Scientist: How does a small helical protein grip a surface that mixes hydrophobic side chains, exposed backbone and charged loops? That is the problem at this site on the acyl-CoA thioesterase YciA from Halomonadaceae.

The target sequence is MNTATPSMPPTTTMRVETPAMTDIDDTPAPQGQLTLKLLASRQDTNLHGDIPGGWLVARMDEAAEVAAGREALGRTANVAIEAMDFLCPVRVGSMVNIFTRVSEIGHSSIKIDVEVWIRAPHERDPQELHKVTEARFVMVALDENGRIRGVRQEA

The starting minibinder, 89 residues long, is SNAEEIKRQLEKIFKKSMKVRDKEIPKLKTKDEANSRFAYIDKLVEKGLKLVQKQPDGEDLKPPKRHLRIMNEVMEVFFKRYDELLKEQ

Co-folded model of the target and the binder:
């Protein structure tokens, strides 16, 4: 059975990468835009010398606010955190990289997928990142008075 | 202990959240009332998040699943009511 098919490049063969397929921890690389990069330092530790998960959630919220603020061109507020998963702890000296991707824009709401990837304290390879946390943040657009508005700027 | 105090404060937030969800949001009559109340709801959610971030025992902490659920439910109920008010006005 030696039927070789010479073919032009098939336009039909590709499973294109989609956000839904790559927004879980099966993917070896970060998804989204690097939005916040910071060192986990001793100031961030609790009494046991560990970086608490709550510190990480606060940094993810800050990154989500930056990303949503770019979409809304203004203030936003966090109104829900969904699908939160903690995969491993963050050590002092880790370089924390927080990636964001807009996954949905409603009338007043913006859903931001947030992934946290770290480089270990002594790792010199900038591509040696490990995913430690992900979640979806739901943000809402606000006007200058803190009132809910449409993302596309309704008065 | 610190863990007990944080747990106690989280219970207060949970109770306030249920009151907001069940009693206060259904009584909103106008878009302006809803916007005024949103600032309180936003602070309530923020307090809950900050409390779970301050666990005193030093271990990696995940937000309690129940608290995330009630936070999300409060906002879901709020925005459902808000959308109804927009249609009426």
């Amino acid at each position: 059975m030696n039927t070789a098919t010479p073919s032009m490049p098939p336009t039909t063969t590709m499973r294109v990468e989609t956000p839904a397929m790559t927004d879980i921890d099966d993917t070896p690389a970060p998804q989204g835009q690097l939005t916040l990069k910071l060192l986990a330092s001793r100031q961030d530790t609790n009494l046991h010398g560990d970086i608490p998960g709550g510190w990480l959630v606060a940094r993810m919220d800050e990154a989500a606010e930056v990303a949503a603020g770019r979409e809304a061109l203004g203030r936003t507020a966090n109104v829900a955190i969904e699908a939160m998963d903690f995969l491993c702890p963050v050590r002092v000296g880790s370089m924390v990289n927080i990636f964001t991707r807009v996954s949905e824009i409603g009338h007043s709401s913006i859903k931001i997928d947030v992934e946290v990837w770290i480089r270990a304290p002594h790792e010199r390879d900038p591509q040696e990142l490990h995913k430690v946390t992900e979640a979806r943040f739901v943000m809402v657009a606000l006007d200058e008075n803190g009132r809910i508005r449409g993302v596309r700027q309704e008065a | 202990s610190n863990a007990e105090e944080i747990k106690r404060q989280l219970e207060k937030i949970f109770k306030k959240s249920m009151k907001v969800r069940d009693k206060e949001i259904p009584k909103l009559k106008t878009k302006d009332e809803a916007n005024s109340r949103f600032a309180y709801i936003d602070k309530l959610v923020e307090k809950g998040l900050k409390l779970v971030q301050k666990q005193p025992d030093g271990e990696d902490l995940k937000p309690p699943k129940r608290h995330l659920r009630i936070m999300n439910e409060v906002m879901e109920v709020f925005f459902k009511r808000y959308d109804e008010l927009l249609k009426e006005q």

Colleague: The binder meets the site with its second and third helices. All structures and binding changes here are computed, and none is confirmed by measurement. Each trial makes one or more swaps in the baseline, the best binder so far.

Scientist: Is the variant with p.Gln53Asn and p.Leu68Ile better, worse or the same as the start?

Colleague: Far better, by prediction, so both swaps carry forward. In helix 2, binder Gln53 rests against target Gly54 and Ala58, whereas Asn53 meets Gly54 and Trp55 and hydrogen-bonds to the Trp55 backbone. In helix 3, binder Leu68 only grazes target Ile81, while Ile68 sits against Ile81 and Met84. Either could help, and this trial cannot separate them.

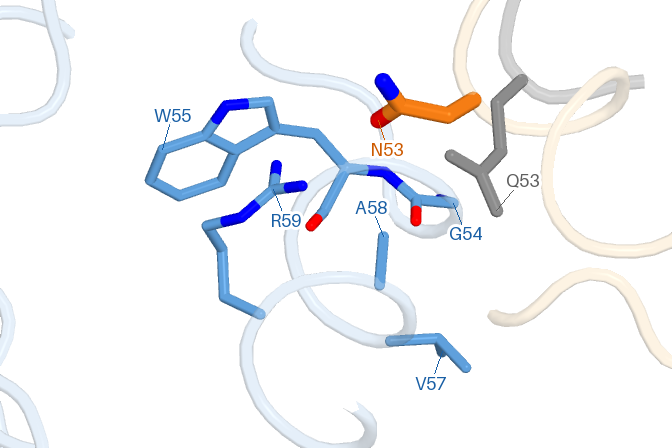
The p.Gln53Asn swap near target Gly54, Trp55 and Ala58, with the old side chain gray, the new one orange and target residues blue. Dashes in these pictures mark polar contacts in a single prediction; some don't hold up in repeat predictions, and the text doesn't count them.

Scientist: Is binding better after p.Asp42Glu and p.Phe78Trp, or not?

Colleague: Not. It's predicted to be far worse, and the baseline stays. Binder Asp42 skims target Ala77 and Asn78, and binder Phe78 leans on target Ile148. Both replacements are larger and might crowd the site, but the variant has no reliable pose to show it.

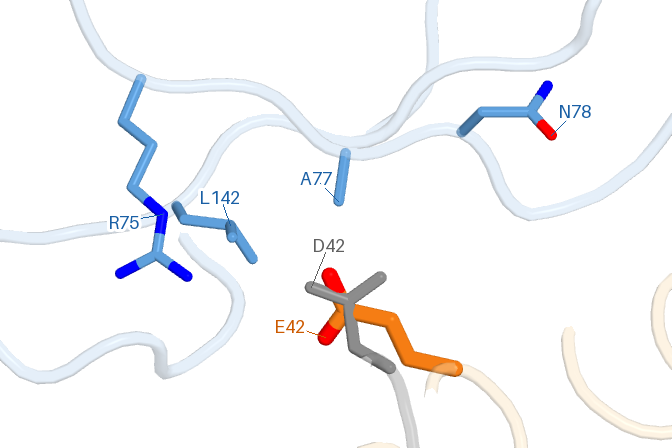
The p.Asp42Glu swap with target Arg75, Ala77, Asn78 and Leu142.

Scientist: Does p.Asp42Ile with p.Phe78Asn improve binding, or is it a liability?

Colleague: It's a large predicted liability, with no dependable placement on the target. A small amide is plausibly a poor substitute for the binder ring covering target Ile148, though neither swap is tested alone.

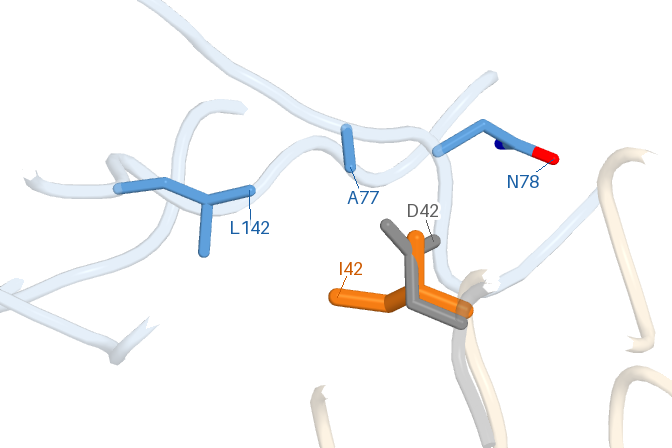
The p.Asp42Ile swap with target Ala77, Asn78 and Leu142.

Scientist: Are p.Ser36Thr and p.Asp60Leu likely to hurt the interaction?

Colleague: No, it's expected to stay about the same, and neither is kept. Binder Ser36 brushes target Arg147, while Thr36 has no lasting contact. In the binder's loop, Asp60 shares a backbone-to-backbone hydrogen bond with target Gly53. Leu60 instead lies against target Asp50, which binder Leu61 leaves. The gains and losses may cancel.

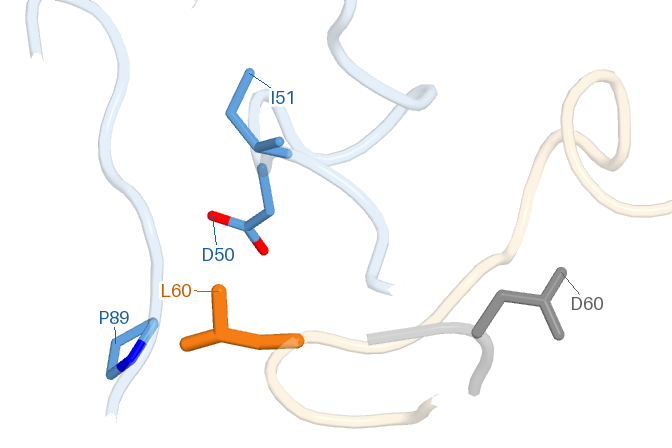
The p.Asp60Leu swap near target Asp50, Ile51 and Pro89, with the old binder laid onto the new pose.

Scientist: With p.Asn72Leu and p.Phe79Tyr, is binding better, worse or the same?

Colleague: Far worse in the prediction, with no trustworthy pose. In the baseline, Asn72 touches target Ala80 and hydrogen-bonds to the Ile81 backbone, while binder Phe79 nestles among target Val79, Val140 and Ile148. A leucine side chain cannot make that bond, and tyrosine brings a hydroxyl to a hydrophobic patch. Either might be responsible.

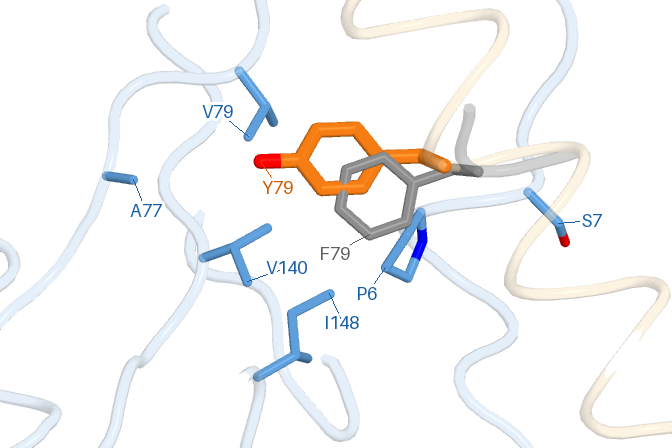
The p.Phe79Tyr swap near target Val79, Val140 and Ile148, with the variant laid onto the earlier design's pose.

Scientist: Is binding better after p.Pro64Leu, or not?

Colleague: Better, yes, by a large predicted margin, and this becomes the baseline. Binder Pro64, early in helix 3, contacts target Gly54 and Val57. Leu64 keeps both and also reaches target Gly53 and Phe86. The longer hydrophobic side chain probably fills space that the glycines leave open. The pose shifts too: binder Leu49 gains target Gly54 and Ala58, and binder Phe38 regains target Val140, while some contacts around the binder's loop go. The benefit may therefore extend beyond one side chain.

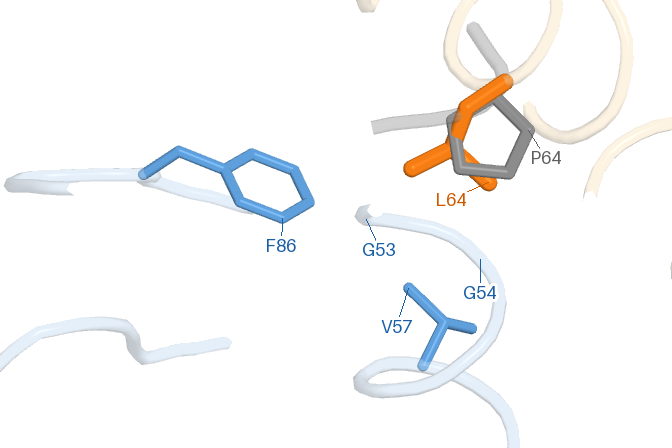
The p.Pro64Leu swap with target Gly53, Gly54, Val57 and Phe86.

Scientist: Does the reversal p.Asn53Gln improve binding, or is it a liability?

Colleague: It's a predicted liability, so Asn53 stays. In this baseline, it hydrogen-bonds to the backbone of target Gly54 and Trp55. Binder Gln53 touches both but bonds to target Arg59 instead. With this position isolated, the shorter amide appears better spaced for the target backbone.

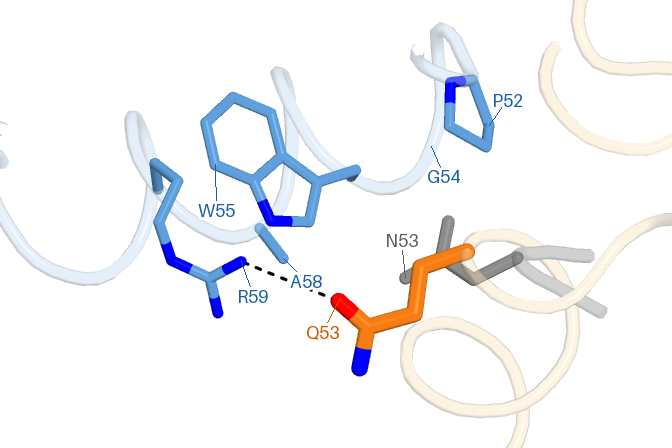
The p.Asn53Gln swap with target Gly54, Trp55 and Arg59.

Scientist: Is p.Met71His likely to hurt the interaction?

Colleague: No, computed binding is about the same, and the baseline stands. Binder Met71 lies across target Ala80 and Ile81, whereas His71 only grazes target Val79. That packing seems to contribute little.

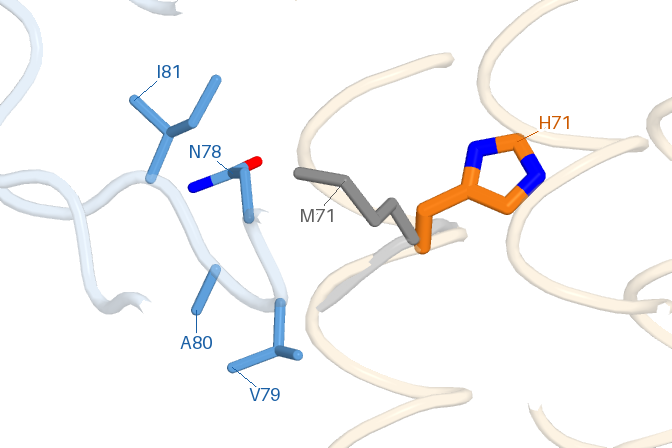
The p.Met71His swap with target Val79, Ala80 and Ile81.

Scientist: Is the variant with p.Lys31Tyr and p.Ile68Phe better, worse or the same as the baseline?

Colleague: Far worse, as modelled, and its placement is uncertain. Binder Lys31 hardly reaches target Arg147, while binder Ile68 fits against target Ile81. A phenyl ring may be too bulky there, but the tyrosine could share the blame.

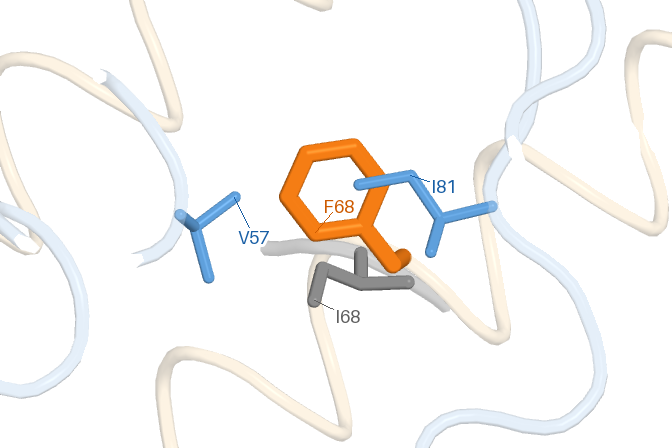
The p.Ile68Phe swap with target Val57 and Ile81.

Scientist: Is binding better after p.Asn35Tyr, or not?

Colleague: Not. The prediction is far worse. Binder Asn35, in helix 2, rests on target Arg147 and hydrogen-bonds to the Ile148 backbone. Tyr35 keeps the arginine contact but loses the bond, and binder Asn53 loses its bond to target Gly54. A large ring apparently cannot replace a well-placed amide.

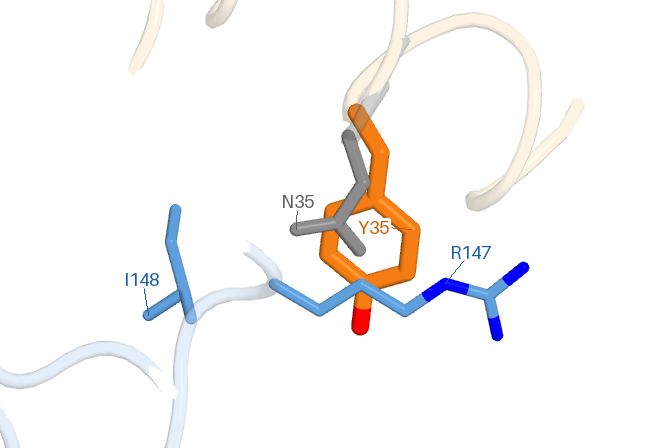
The p.Asn35Tyr swap with target Arg147 and Ile148.

Scientist: Does p.Asp32Gln improve binding, or is it a liability?

Colleague: It's a large liability in the prediction. Binder Asp32, also in helix 2, forms a salt bridge with target Arg147, while neutral Gln32 holds no steady contact. Losing the charge pair is the likely cause, although hydrogen bonds to target Gly54 and Asn46 also disappear.

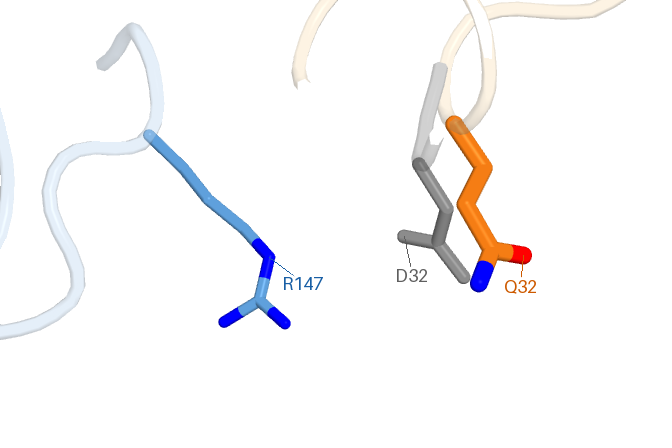
The p.Asp32Gln swap with target Arg147.

Scientist: Is p.Asp32Leu likely to hurt the interaction?

Colleague: Yes, it's expected to hurt badly. No reliable pose emerges, but leucine cannot pair with the charge of target Arg147, which fits the same explanation.

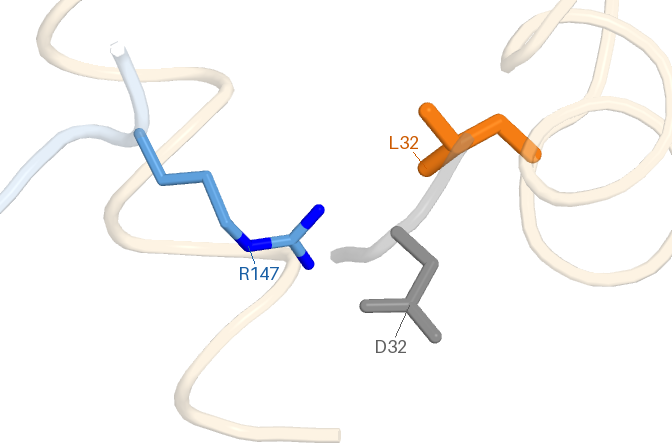
The p.Asp32Leu swap near target Arg147, with the variant laid onto the earlier design's pose.

Scientist: Do p.Asp32Trp and p.Gly58Tyr leave binding better, worse or the same?

Colleague: Far worse, by prediction. Binder Trp32 lies against target Arg147 without a salt bridge. In the binder's loop, Tyr58 settles on target Asp50, Ile51 and Pro52, which Gly58 only skims. Added packing seemingly fails to repay the lost charge pair, though the tyrosine's own effect is unknown.

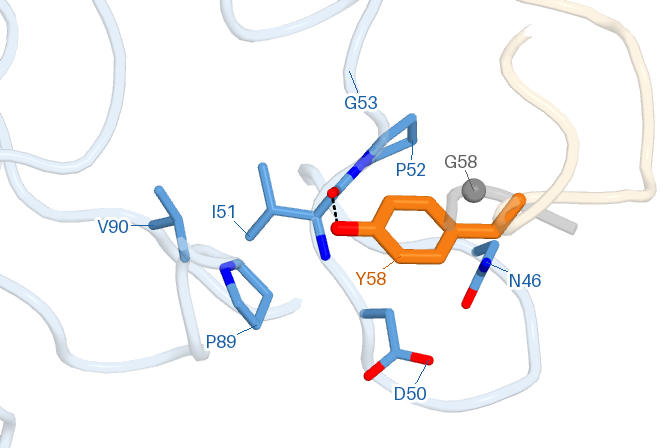
The p.Gly58Tyr swap with target Asp50, Ile51 and Pro52.

Scientist: Is binding better after p.Lys31Met, or not?

Colleague: Not. It's computed to be worse. Binder Lys31 and Met31 both merely brush target Arg147, so their contacts don't explain it. Farther off, binder Asn53 loses its bond to target Gly54 and binder Pro56 leaves target His48, but the link to the swap is unclear.

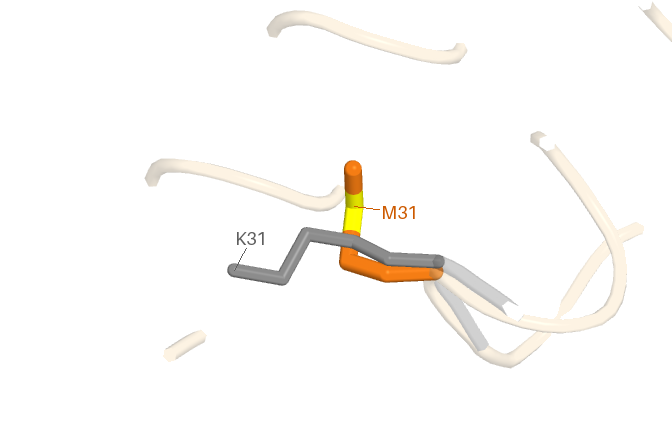
The p.Lys31Met swap, with no target residue close enough to be drawn.

Scientist: Does p.Asp42Leu improve binding, or is it a liability?

Colleague: It improves predicted binding and joins the baseline. Binder Asp42 scarcely meets target Ala77 and Asn78, while Leu42 sits against Ala77, even as binder Phe38 loses contact with target Ala77 and Val140. A nonpolar side chain probably suits the alanine's methyl group better than a carboxylate does. This hints that losing binder Phe78 is what harms the earlier isoleucine variant, although isoleucine need not behave like leucine.

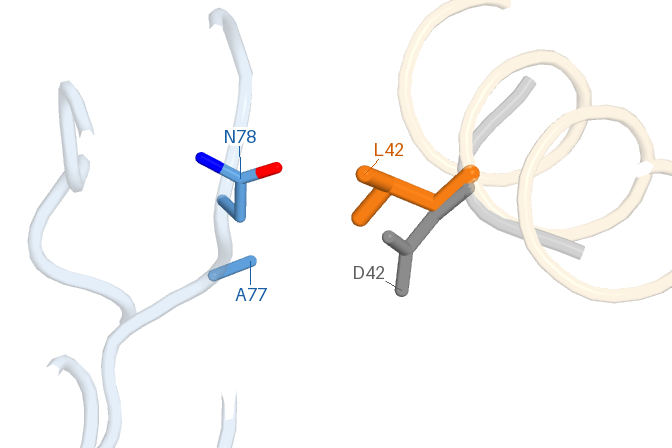
The p.Asp42Leu swap with target Ala77 and Asn78.

Scientist: Is p.Asn72Met likely to hurt the interaction?

Colleague: Yes, the predicted loss is large. Binder Met72 still touches target Ala80 but lacks asparagine's hydrogen bond to the Ile81 backbone. Binder Phe38 also leaves target Leu142, and binder Met71 leaves target Ala80. The strand's backbone probably needs a polar partner, which is consistent with the earlier leucine variant here.

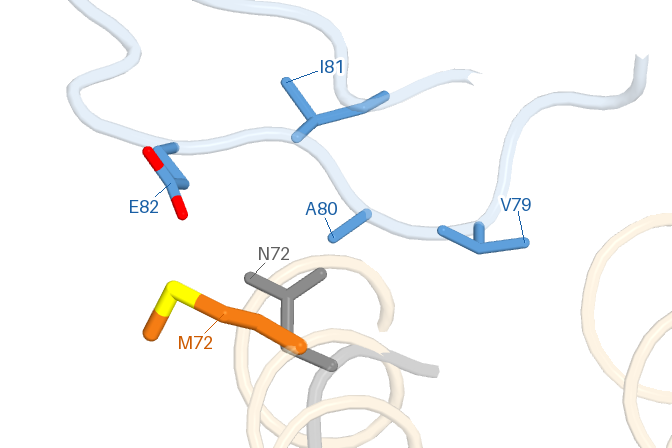
The p.Asn72Met swap with target Val79, Ala80, Ile81 and Glu82.

Scientist: Is the p.Phe79Leu variant better, worse or the same as the baseline?

Colleague: Far worse, as modelled. Binder Phe79 spans target Val79, Val140 and Ile148, whereas Leu79 keeps no stable contact. Hydrophobicity alone seems insufficient without the ring's reach. The earlier tyrosine has that reach but adds a hydroxyl, and its effect remains entangled with its partner swap.

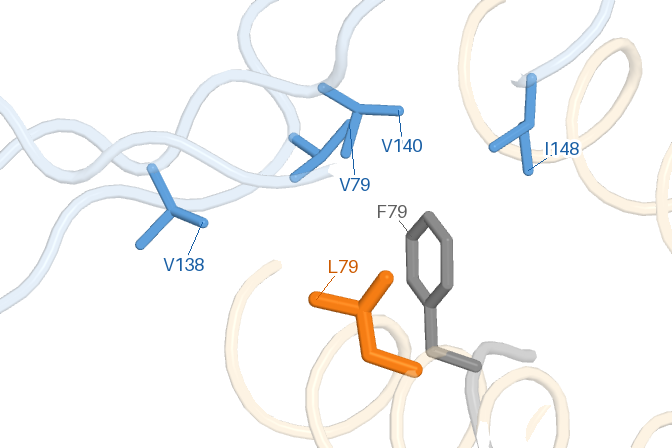
The p.Phe79Leu swap with target Val79, Val138, Val140 and Ile148.

Scientist: Which design is best overall?

Colleague: The one carrying p.Asp42Leu, p.Gln53Asn, p.Pro64Leu and p.Leu68Ile. It is predicted to bind far better than the start, with a confidently modelled interface.

Its sequence is SNAEEIKRQLEKIFKKSMKVRDKEIPKLKTKDEANSRFAYILKLVEKGLKLVNKQPDGEDLKPLKRHIRIMNEVMEVFFKRYDELLKEQ

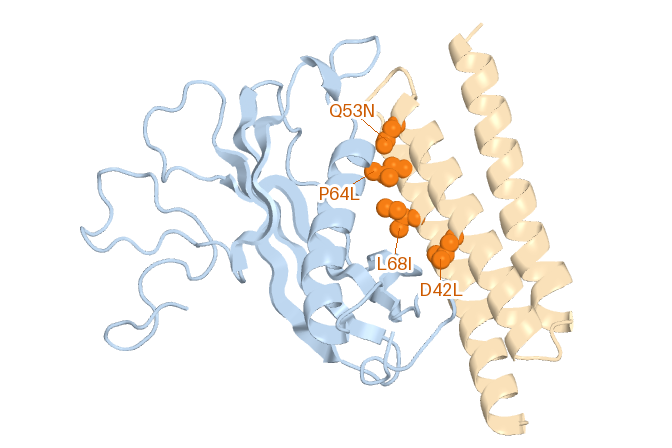
The whole final complex, with the target pale blue, the binder pale orange and side chains that differ from the start as orange spheres.

Scientist: What does this target want from a binder?

Colleague: The predictions favor precise polar anchors around well-fitted hydrophobic packing. The anchors are binder Asp32, whose negative charge pairs with target Arg147, and the short amides of binder Asn35, Asn53 and Asn72, which bond to the backbone of target Ile148, Trp55 and Ile81, respectively.

For packing, they favor binder Leu64 against target Gly53, Gly54, Val57 and Phe86, binder Leu42 on target Ala77, and the binder's Phe79 ring across target Val79, Val140 and Ile148. Binder Ile68 and Phe78 look worth keeping, though neither is changed alone, while position 71 tolerates histidine.

They argue against removing the charge at binder position 32, trading backbone-bonding amides for longer or more hydrophobic side chains, and shrinking Phe79. They also prefer binder Lys31 to methionine, for reasons that remain unclear. Extra hydrophobic contact appears to pay where it fits the surface and leaves the polar anchors in place.